The target is an immunity protein 35 domain-containing protein from Bradyrhizobium, possibly a single domain of it: MAILFPDAKVLAEREVDAIAAAVGDDFVVIHDETVETAEGWVFFYNSREFVETGDFRDALAGNGPILVDRHGLVKRLPTGIPWETAIKQE

The starting binder is a nanobody (VHH) of 117 residues: QVQLQESGGGLVQPGGSLRLSCAASGSFDDDALLGWYRQAPGKQREPVAISFTEFRQLYAEPVKGRFTISRDNAQNKVYLQMNSLKPEDTAVYYCWLKEPGSEESSWGQGTQVTVSS

Backbone model:
Amino acid sequence: MAILFPDAKVLAEREVDAIAAAVGDDFVVIHDETVETAEGWVFFYNSREFVETGDFRDALAGNGPILVDRHGLVKRLPTGIPWETAIKQE
Amino acid sequence: QVQLQESGGGLVQPGGSLRLSCAASGSFDDDALLGWYRQAPGKQREPVAISFTEFRQLYAEPVKGRFTISRDNAQNKVYLQMNSLKPEDTAVYYCWLKEPGSEESSWGQGTQVTVSS
């Protein structure tokens, strides 16, 4: 029942859009930063403005990455530990 | 509003190293954005390195592999370790901070780094 990366990408983008909508903002996945692991895929995101400009003043704070596991479960990861550790926690 | 003060700049020969420090006047959030910018004479101020958290940093391409940003949240400090310095790294370096959820950011006064033979 494993999903493939294109499905994981859509799920991550939907989650990031939902996070942005909750605060009335515009966020995007930084696809060049996406990491595949045994657990699934870890997606990093930020404001569209930061991704387009590179200006730190446009960057988000506190935006933990998104794990989409190989079964399609979507988790918002905390920022207080390494993401490599966070993906192994239930 | 947190105040920022840089130190550690100076004159160094090419290939040398410097460590910049930035002291904040108070504590900052573990998720506060901390960064370094630089401005060379006649050029626009440009981003150098950003720390999103203790565990995640990004670097501008010209400094990748040579510079390391780090933070000490307990001591209200941020650092920039600069190795393998080149004349093109000559600039005033500015510490920068932005708290989560804030639209305002803080700038230091800058510290001069000069790389020349």

Numbering is sequential along each chain and follows no antibody scheme. The site includes the target's helical residues E33, F50, F56 and R57, its strand residues F44 and N46, and loop stretches that include A59 to G62 and T79 to P82. The nanobody meets this surface with its three CDR loops and with framework residues Y37 and P47.

The effect of each sequence change is inferred from modelling, so structures and outcomes alike are computed, not measured. Every replacement is in the binder, and each mutant is made from and compared with the running best, initially the starting design.

What happens when L33Q puts a polar side chain into CDR1?

Prediction: The mutant is a much poorer predicted binder. The binder's L33 rests against the target's A59, L60 and A61, and with glutamine there the model cannot place the nanobody reliably. An amide is probably a poor partner for this small nonpolar patch, which leucine seems to match in both shape and chemistry. The starting design remains the running best.

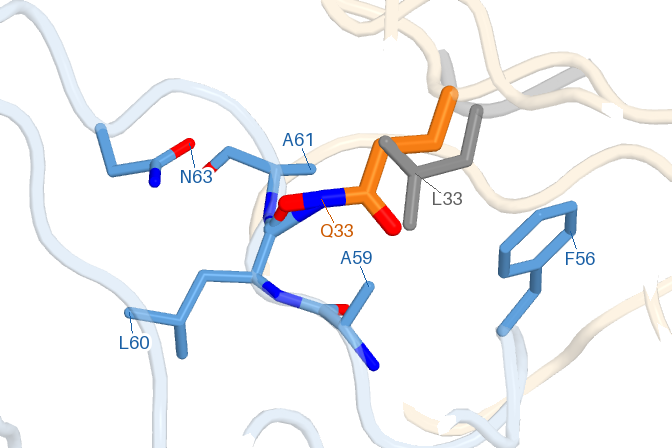
L33Q near the target's F56, A59, L60, A61 and N63, with the old side chain gray, the new one orange and target residues blue, as in all the close-ups. Only one of the repeated predictions is pictured each time, with dashes for its possible hydrogen bonds; the text follows the consensus of the predictions, so the two can differ.

How does P100Y, in CDR3, affect binding?

Prediction: Predicted affinity decreases sharply, and proline stays. The binder's P100 lies against the target's A61, whereas the tyrosine mutant has no dependable binding arrangement. Proline offers a compact nonpolar surface and restricts the backbone, so the loss could reflect a poor fit, a looser loop or both.

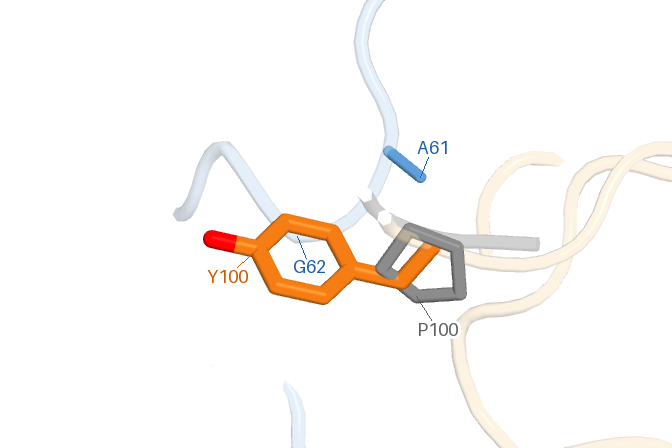
P100Y beside the target's A61 and G62.

Elsewhere in CDR3, what does S105I do?

Prediction: Predicted affinity decreases. The binder's S105 only grazes the target's R57. Isoleucine packs against that arginine, and the binder's W107 now does too. Nonpolar groups can lie along an arginine's hydrocarbon stem, so these contacts look reasonable and do not explain the decline. Serine is retained.

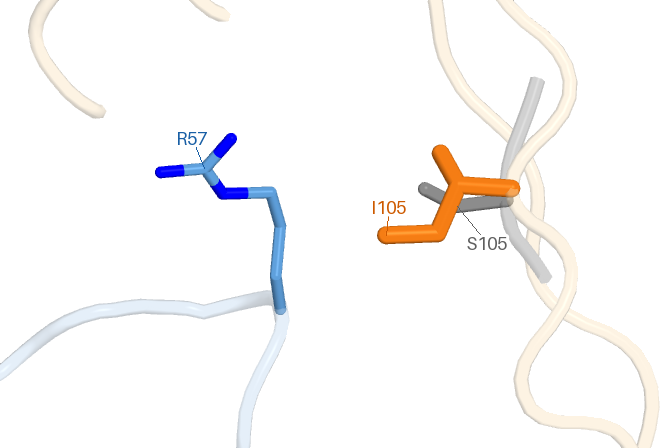
S105I beside the target's R57.

How does the nanobody fare with a positive charge from P100R?

Prediction: It becomes a far poorer predicted binder, so the replacement is dropped. Where proline met the target's A61, arginine leaves the whole complex uncertain. A long, flexible, charged side chain has little to offer an alanine methyl group. Since tyrosine fares badly too, the likelier cause is the loss of proline itself.

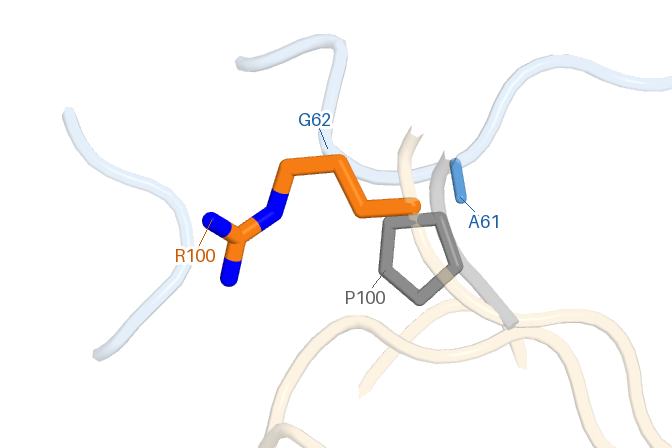
P100R with the target's A61 and G62.

What follows from D31K, a charge reversal in CDR1?

Prediction: A large decrease in predicted affinity follows. The binder's D31 sits against the target's G62 and hydrogen bonds to its T79. Lysine keeps the glycine contact but loses the bond. A short, acidic side chain may suit the space between these two target loops, although this mutant cannot separate the effects of length, charge and hydrogen bonding. Aspartate stays.

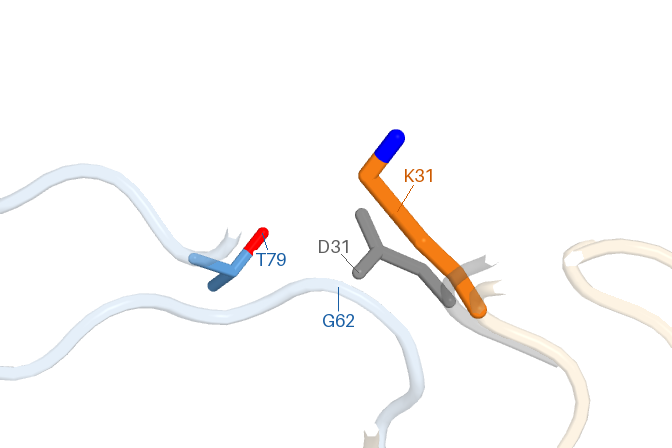
D31K with the target's G62 and T79.

What is the effect of an aromatic ring in CDR1, through L33Y?

Prediction: This mutant is a much poorer predicted binder and is set aside. Leucine's contacts with the target's A59, L60 and A61 give way to a complex that cannot be modelled with confidence. Tyrosine is largely nonpolar, but it is longer, flatter and tipped with a hydroxyl. Together with glutamine, it suggests that the patch is selective about shape as well as polarity.

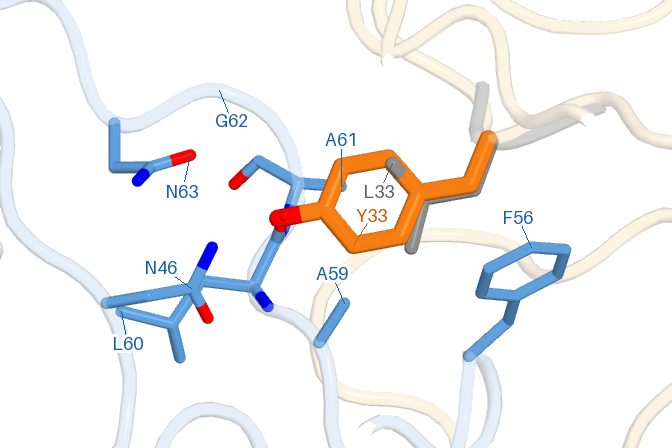
L33Y, laid onto the earlier design's pose, among the target's N46, F56, A59, L60, A61, G62 and N63.

In CDR2, how does F52W compare with the running best?

Prediction: Predicted affinity decreases greatly. The binder's F52 packs against the target's F50, pairing two aromatic side chains. Tryptophan is also aromatic, yet no convincing docked arrangement emerges with it. Its wider double ring may not fit where a phenyl ring does, and phenylalanine is kept.

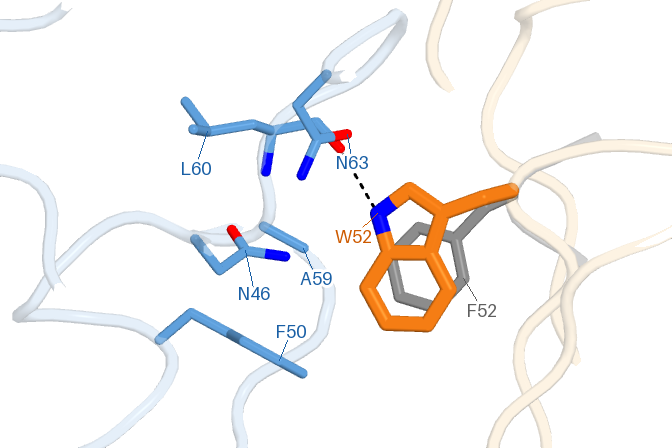
F52W amid the target's N46, F50, A59, L60 and N63.

What does the aliphatic replacement P100L bring?

Prediction: It makes a far poorer predicted binder. Leucine could in principle supply the nonpolar contact that proline makes with the target's A61, but the nanobody's placement again becomes unreliable. With aromatic, charged and aliphatic alternatives all faring badly, proline's compact ring or its hold on the CDR3 backbone probably matters. The running best is unchanged.

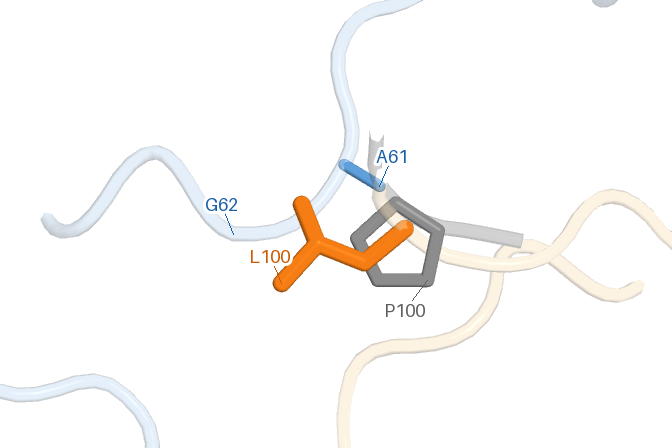
P100L next to the target's A61 and G62.

How does F55M, in CDR2, turn out?

Prediction: Predicted affinity decreases steeply, and the mutant is not carried forward. The binder's F55 covers the target's G80, I81 and P82, while the methionine version settles into no trustworthy pose. Glycine and proline often pack well against flat aromatic rings. Methionine is hydrophobic but flexible, and presumably cannot provide the same broad face.

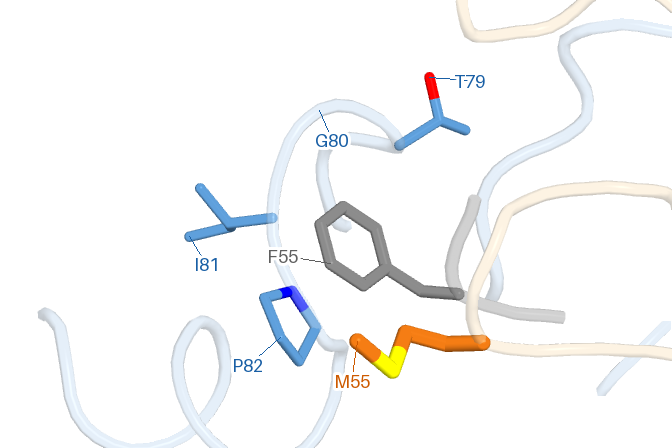
F55M by the target's T79, G80, I81 and P82.

What happens when F52N swaps a CDR2 ring for a small amide?

Prediction: The result is a much poorer predicted binder. Asparagine forms hydrogen bonds to the target's N63 and the backbone of its L60, but gives up the packing against target F50. The new bonds apparently do not make up for that loss, perhaps because polar groups must shed water to form them. Both replacements here point to a phenyl-sized ring, so F52 stays.

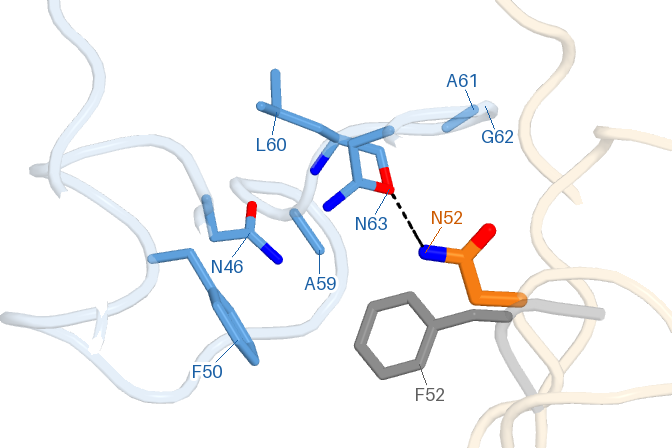
F52N with the target's N46, F50, A59, L60, A61, G62 and N63.

How does binding respond when R56Y removes a charge from CDR2?

Prediction: Predicted affinity increases. The binder's R56 forms a salt bridge with the target's E33 and packs against its F44. Tyrosine hydrogen bonds to the same glutamate and keeps the F44 contact, while the binder's L58 gains a contact with that glutamate. A rigid ring bearing a hydroxyl may serve the aromatic and acidic neighbours together better than a flexible arginine does. The R56Y mutant becomes the running best.

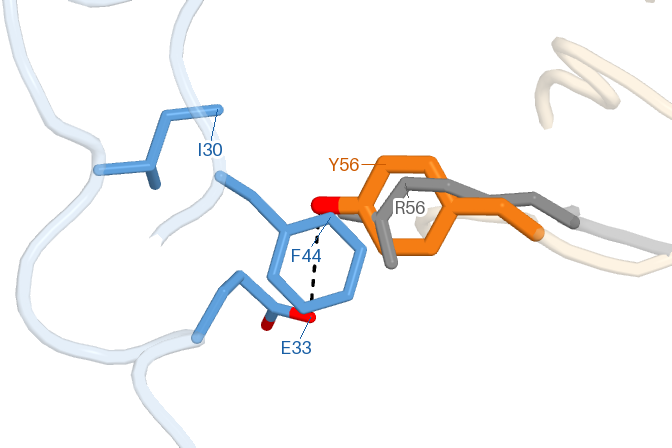
R56Y near the target's I30, E33 and F44.

With that tyrosine in place, what does T53N do in CDR2?

Prediction: The mutant is a better predicted binder. The binder's T53 packs against the target's T79, whereas asparagine makes only glancing contact with it, so the contacts do not account for the gain. Asparagine tolerates backbone angles that branched threonine does not, which might ease the loop, but that is conjecture. The running best now carries T53N/R56Y.

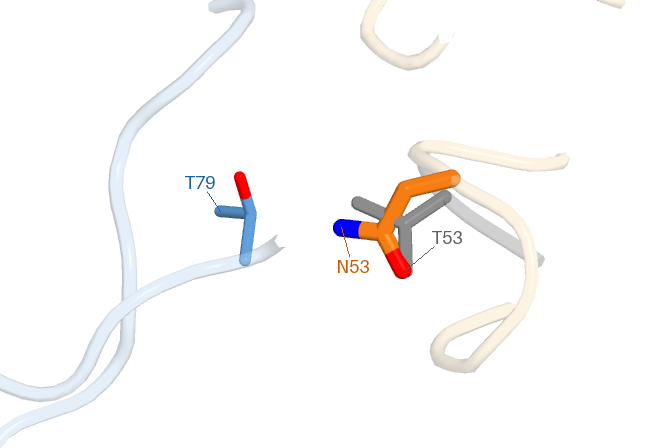
T53N beside the target's T79.

What comes of adding a ring to CDR1 with G35F?

Prediction: Predicted affinity decreases by a wide margin. The binder's G35 hardly reaches the target's F56. Phenylalanine packs against both F56 and R57 of the target, but the binder's W96 loses its own contact with F56, and the hydrogen bond from binder Y56 to target E33 disappears. The ring seems to crowd an occupied space and shift the interface. Glycine is retained.

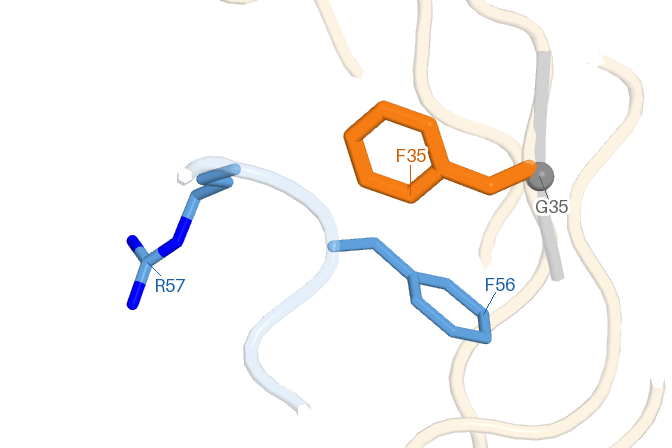
G35F with the target's F56 and R57.

How does an acidic residue fare in CDR2, as F55E?

Prediction: This is a far poorer predicted binder, and the running best stands. The phenyl ring's contacts with the target's G80, I81 and P82 are replaced by an uncertain pose. Glutamate, like methionine, lacks a flat ring, and it also brings a charge to a largely nonpolar stretch, where it would probably be costly to bury.

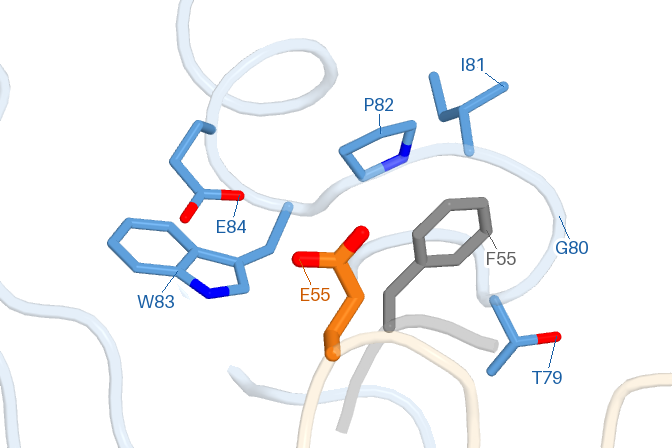
F55E alongside the target's T79, G80, I81, P82, W83 and E84.

What is the effect of Y56G, which removes a CDR2 side chain?

Prediction: There is a large decrease in predicted affinity. Tyrosine's hydrogen bond to the target's E33 and its packing on F44 both go, and glycine makes no lasting contact. The binder's L58 also loses touch with that glutamate. Arginine and tyrosine each reach both target residues, which suggests that this reach matters, though glycine may also loosen the loop. Y56 is kept.

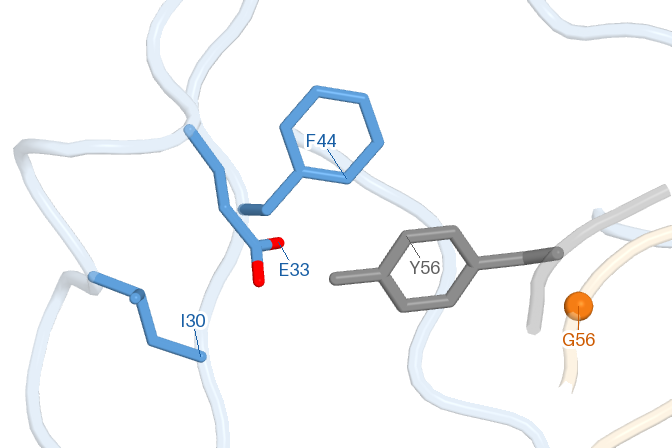
Y56G near the target's I30, E33 and F44.

What does the hydroxyl added by F55Y do?

Prediction: Predicted affinity is essentially unchanged. Tyrosine lies against the target's G80, I81 and P82 just as phenylalanine does, and its hydroxyl gains no hydrogen bond to the target. Set beside methionine and glutamate, this supports the inference that the aromatic ring is what counts. With no clear gain, the running best keeps F55.

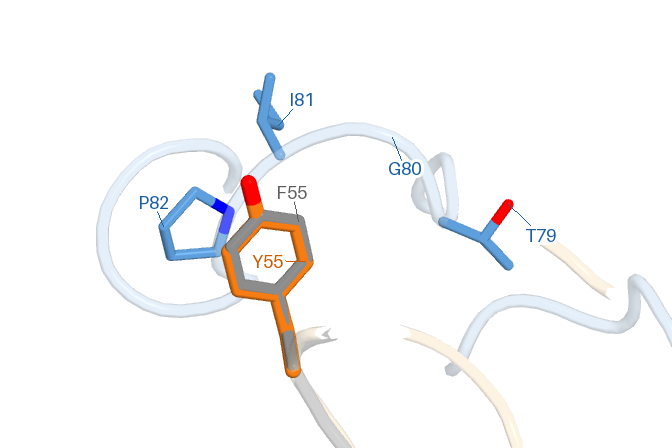
F55Y by the target's T79, G80, I81 and P82.

How does the shorter side chain of L33V perform in CDR1?

Prediction: The mutant is a much poorer predicted binder. Of the target's A59, L60 and A61, which leucine spans, valine touches only A61. The binder's I50 gains packing on target F50, and its K98 gains a hydrogen bond to the backbone of target A59, but these do not compensate. Valine seems too short, just as tyrosine seems too bulky and glutamine too polar. Leucine stays.

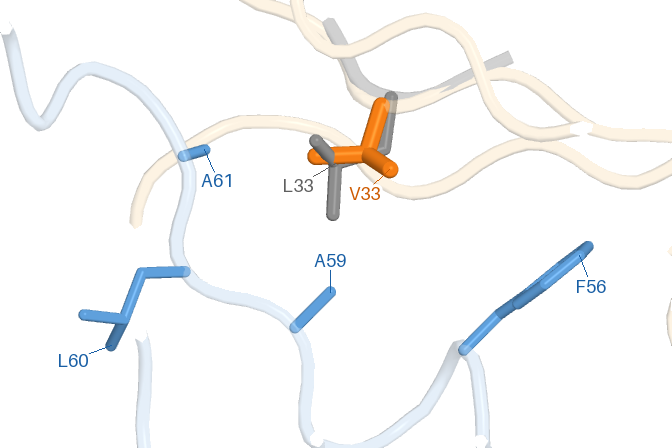
L33V with the target's F56, A59, L60 and A61.

What happens with D31Y in CDR1?

Prediction: Predicted affinity decreases greatly, so aspartate is retained. Tyrosine preserves the contact with the target's G62 and a hydrogen bond to its T79, and adds packing on that threonine. Elsewhere, however, the bond between binder Y56 and target E33 is lost, so the larger residue may nudge the nanobody out of position. Taken with lysine, this suggests that aspartate's small size or negative charge matters beyond the hydrogen bond alone.

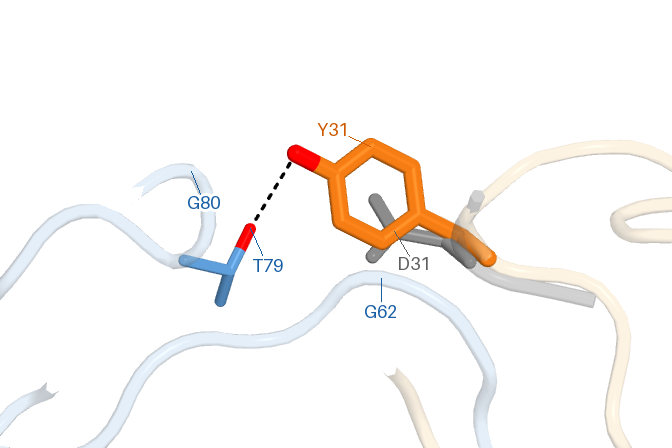
D31Y with the target's G62, T79 and G80.

The best design overall carries T53N/R56Y. It is a far better predicted binder than the starting design, and its interface is modelled with confidence. Its sequence is: QVQLQESGGGLVQPGGSLRLSCAASGSFDDDALLGWYRQAPGKQREPVAISFNEFYQLYAEPVKGRFTISRDNAQNKVYLQMNSLKPEDTAVYYCWLKEPGSEESSWGQGTQVTVSS

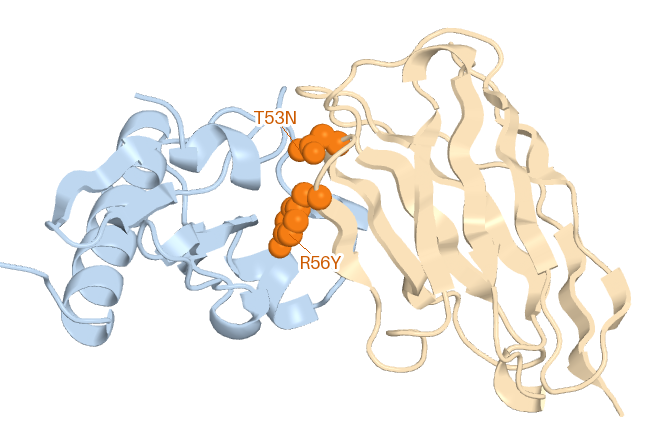
The whole final complex, with the target pale blue, the binder pale orange and the side chains that differ from the start as orange spheres.

For this target, the predictions favor closely fitted nonpolar and aromatic side chains with a few well-placed hydrogen bonds. They favor leucine at binder position 33 for the target's A59 to A61, proline at 100 for its A61, phenylalanine at 52 for its F50, and phenylalanine or tyrosine at 55 for its G80 to P82. Tyrosine at binder position 56 is preferred for the target's E33 and F44, and aspartate at 31 for its G62 and T79. Asparagine is preferred to threonine at binder position 53, for reasons the contacts leave open.

In the model, the binder's Y37, P47, I50 and W96 surround the target's F56, while binder Y37 hydrogen bonds to target D55 and binder K98 to the backbone of target R57. These positions are untested, so their importance is inferred from contacts alone.

The predictions argue against extra bulk at binder positions 31, 35 and 105, against changing the size or polarity of residues 33 and 52, and against losing the proline at 100, the ring at 55 or the side chain at 56. New contacts alone are a poor guide here, since several mutants that gain them are poorer predicted binders.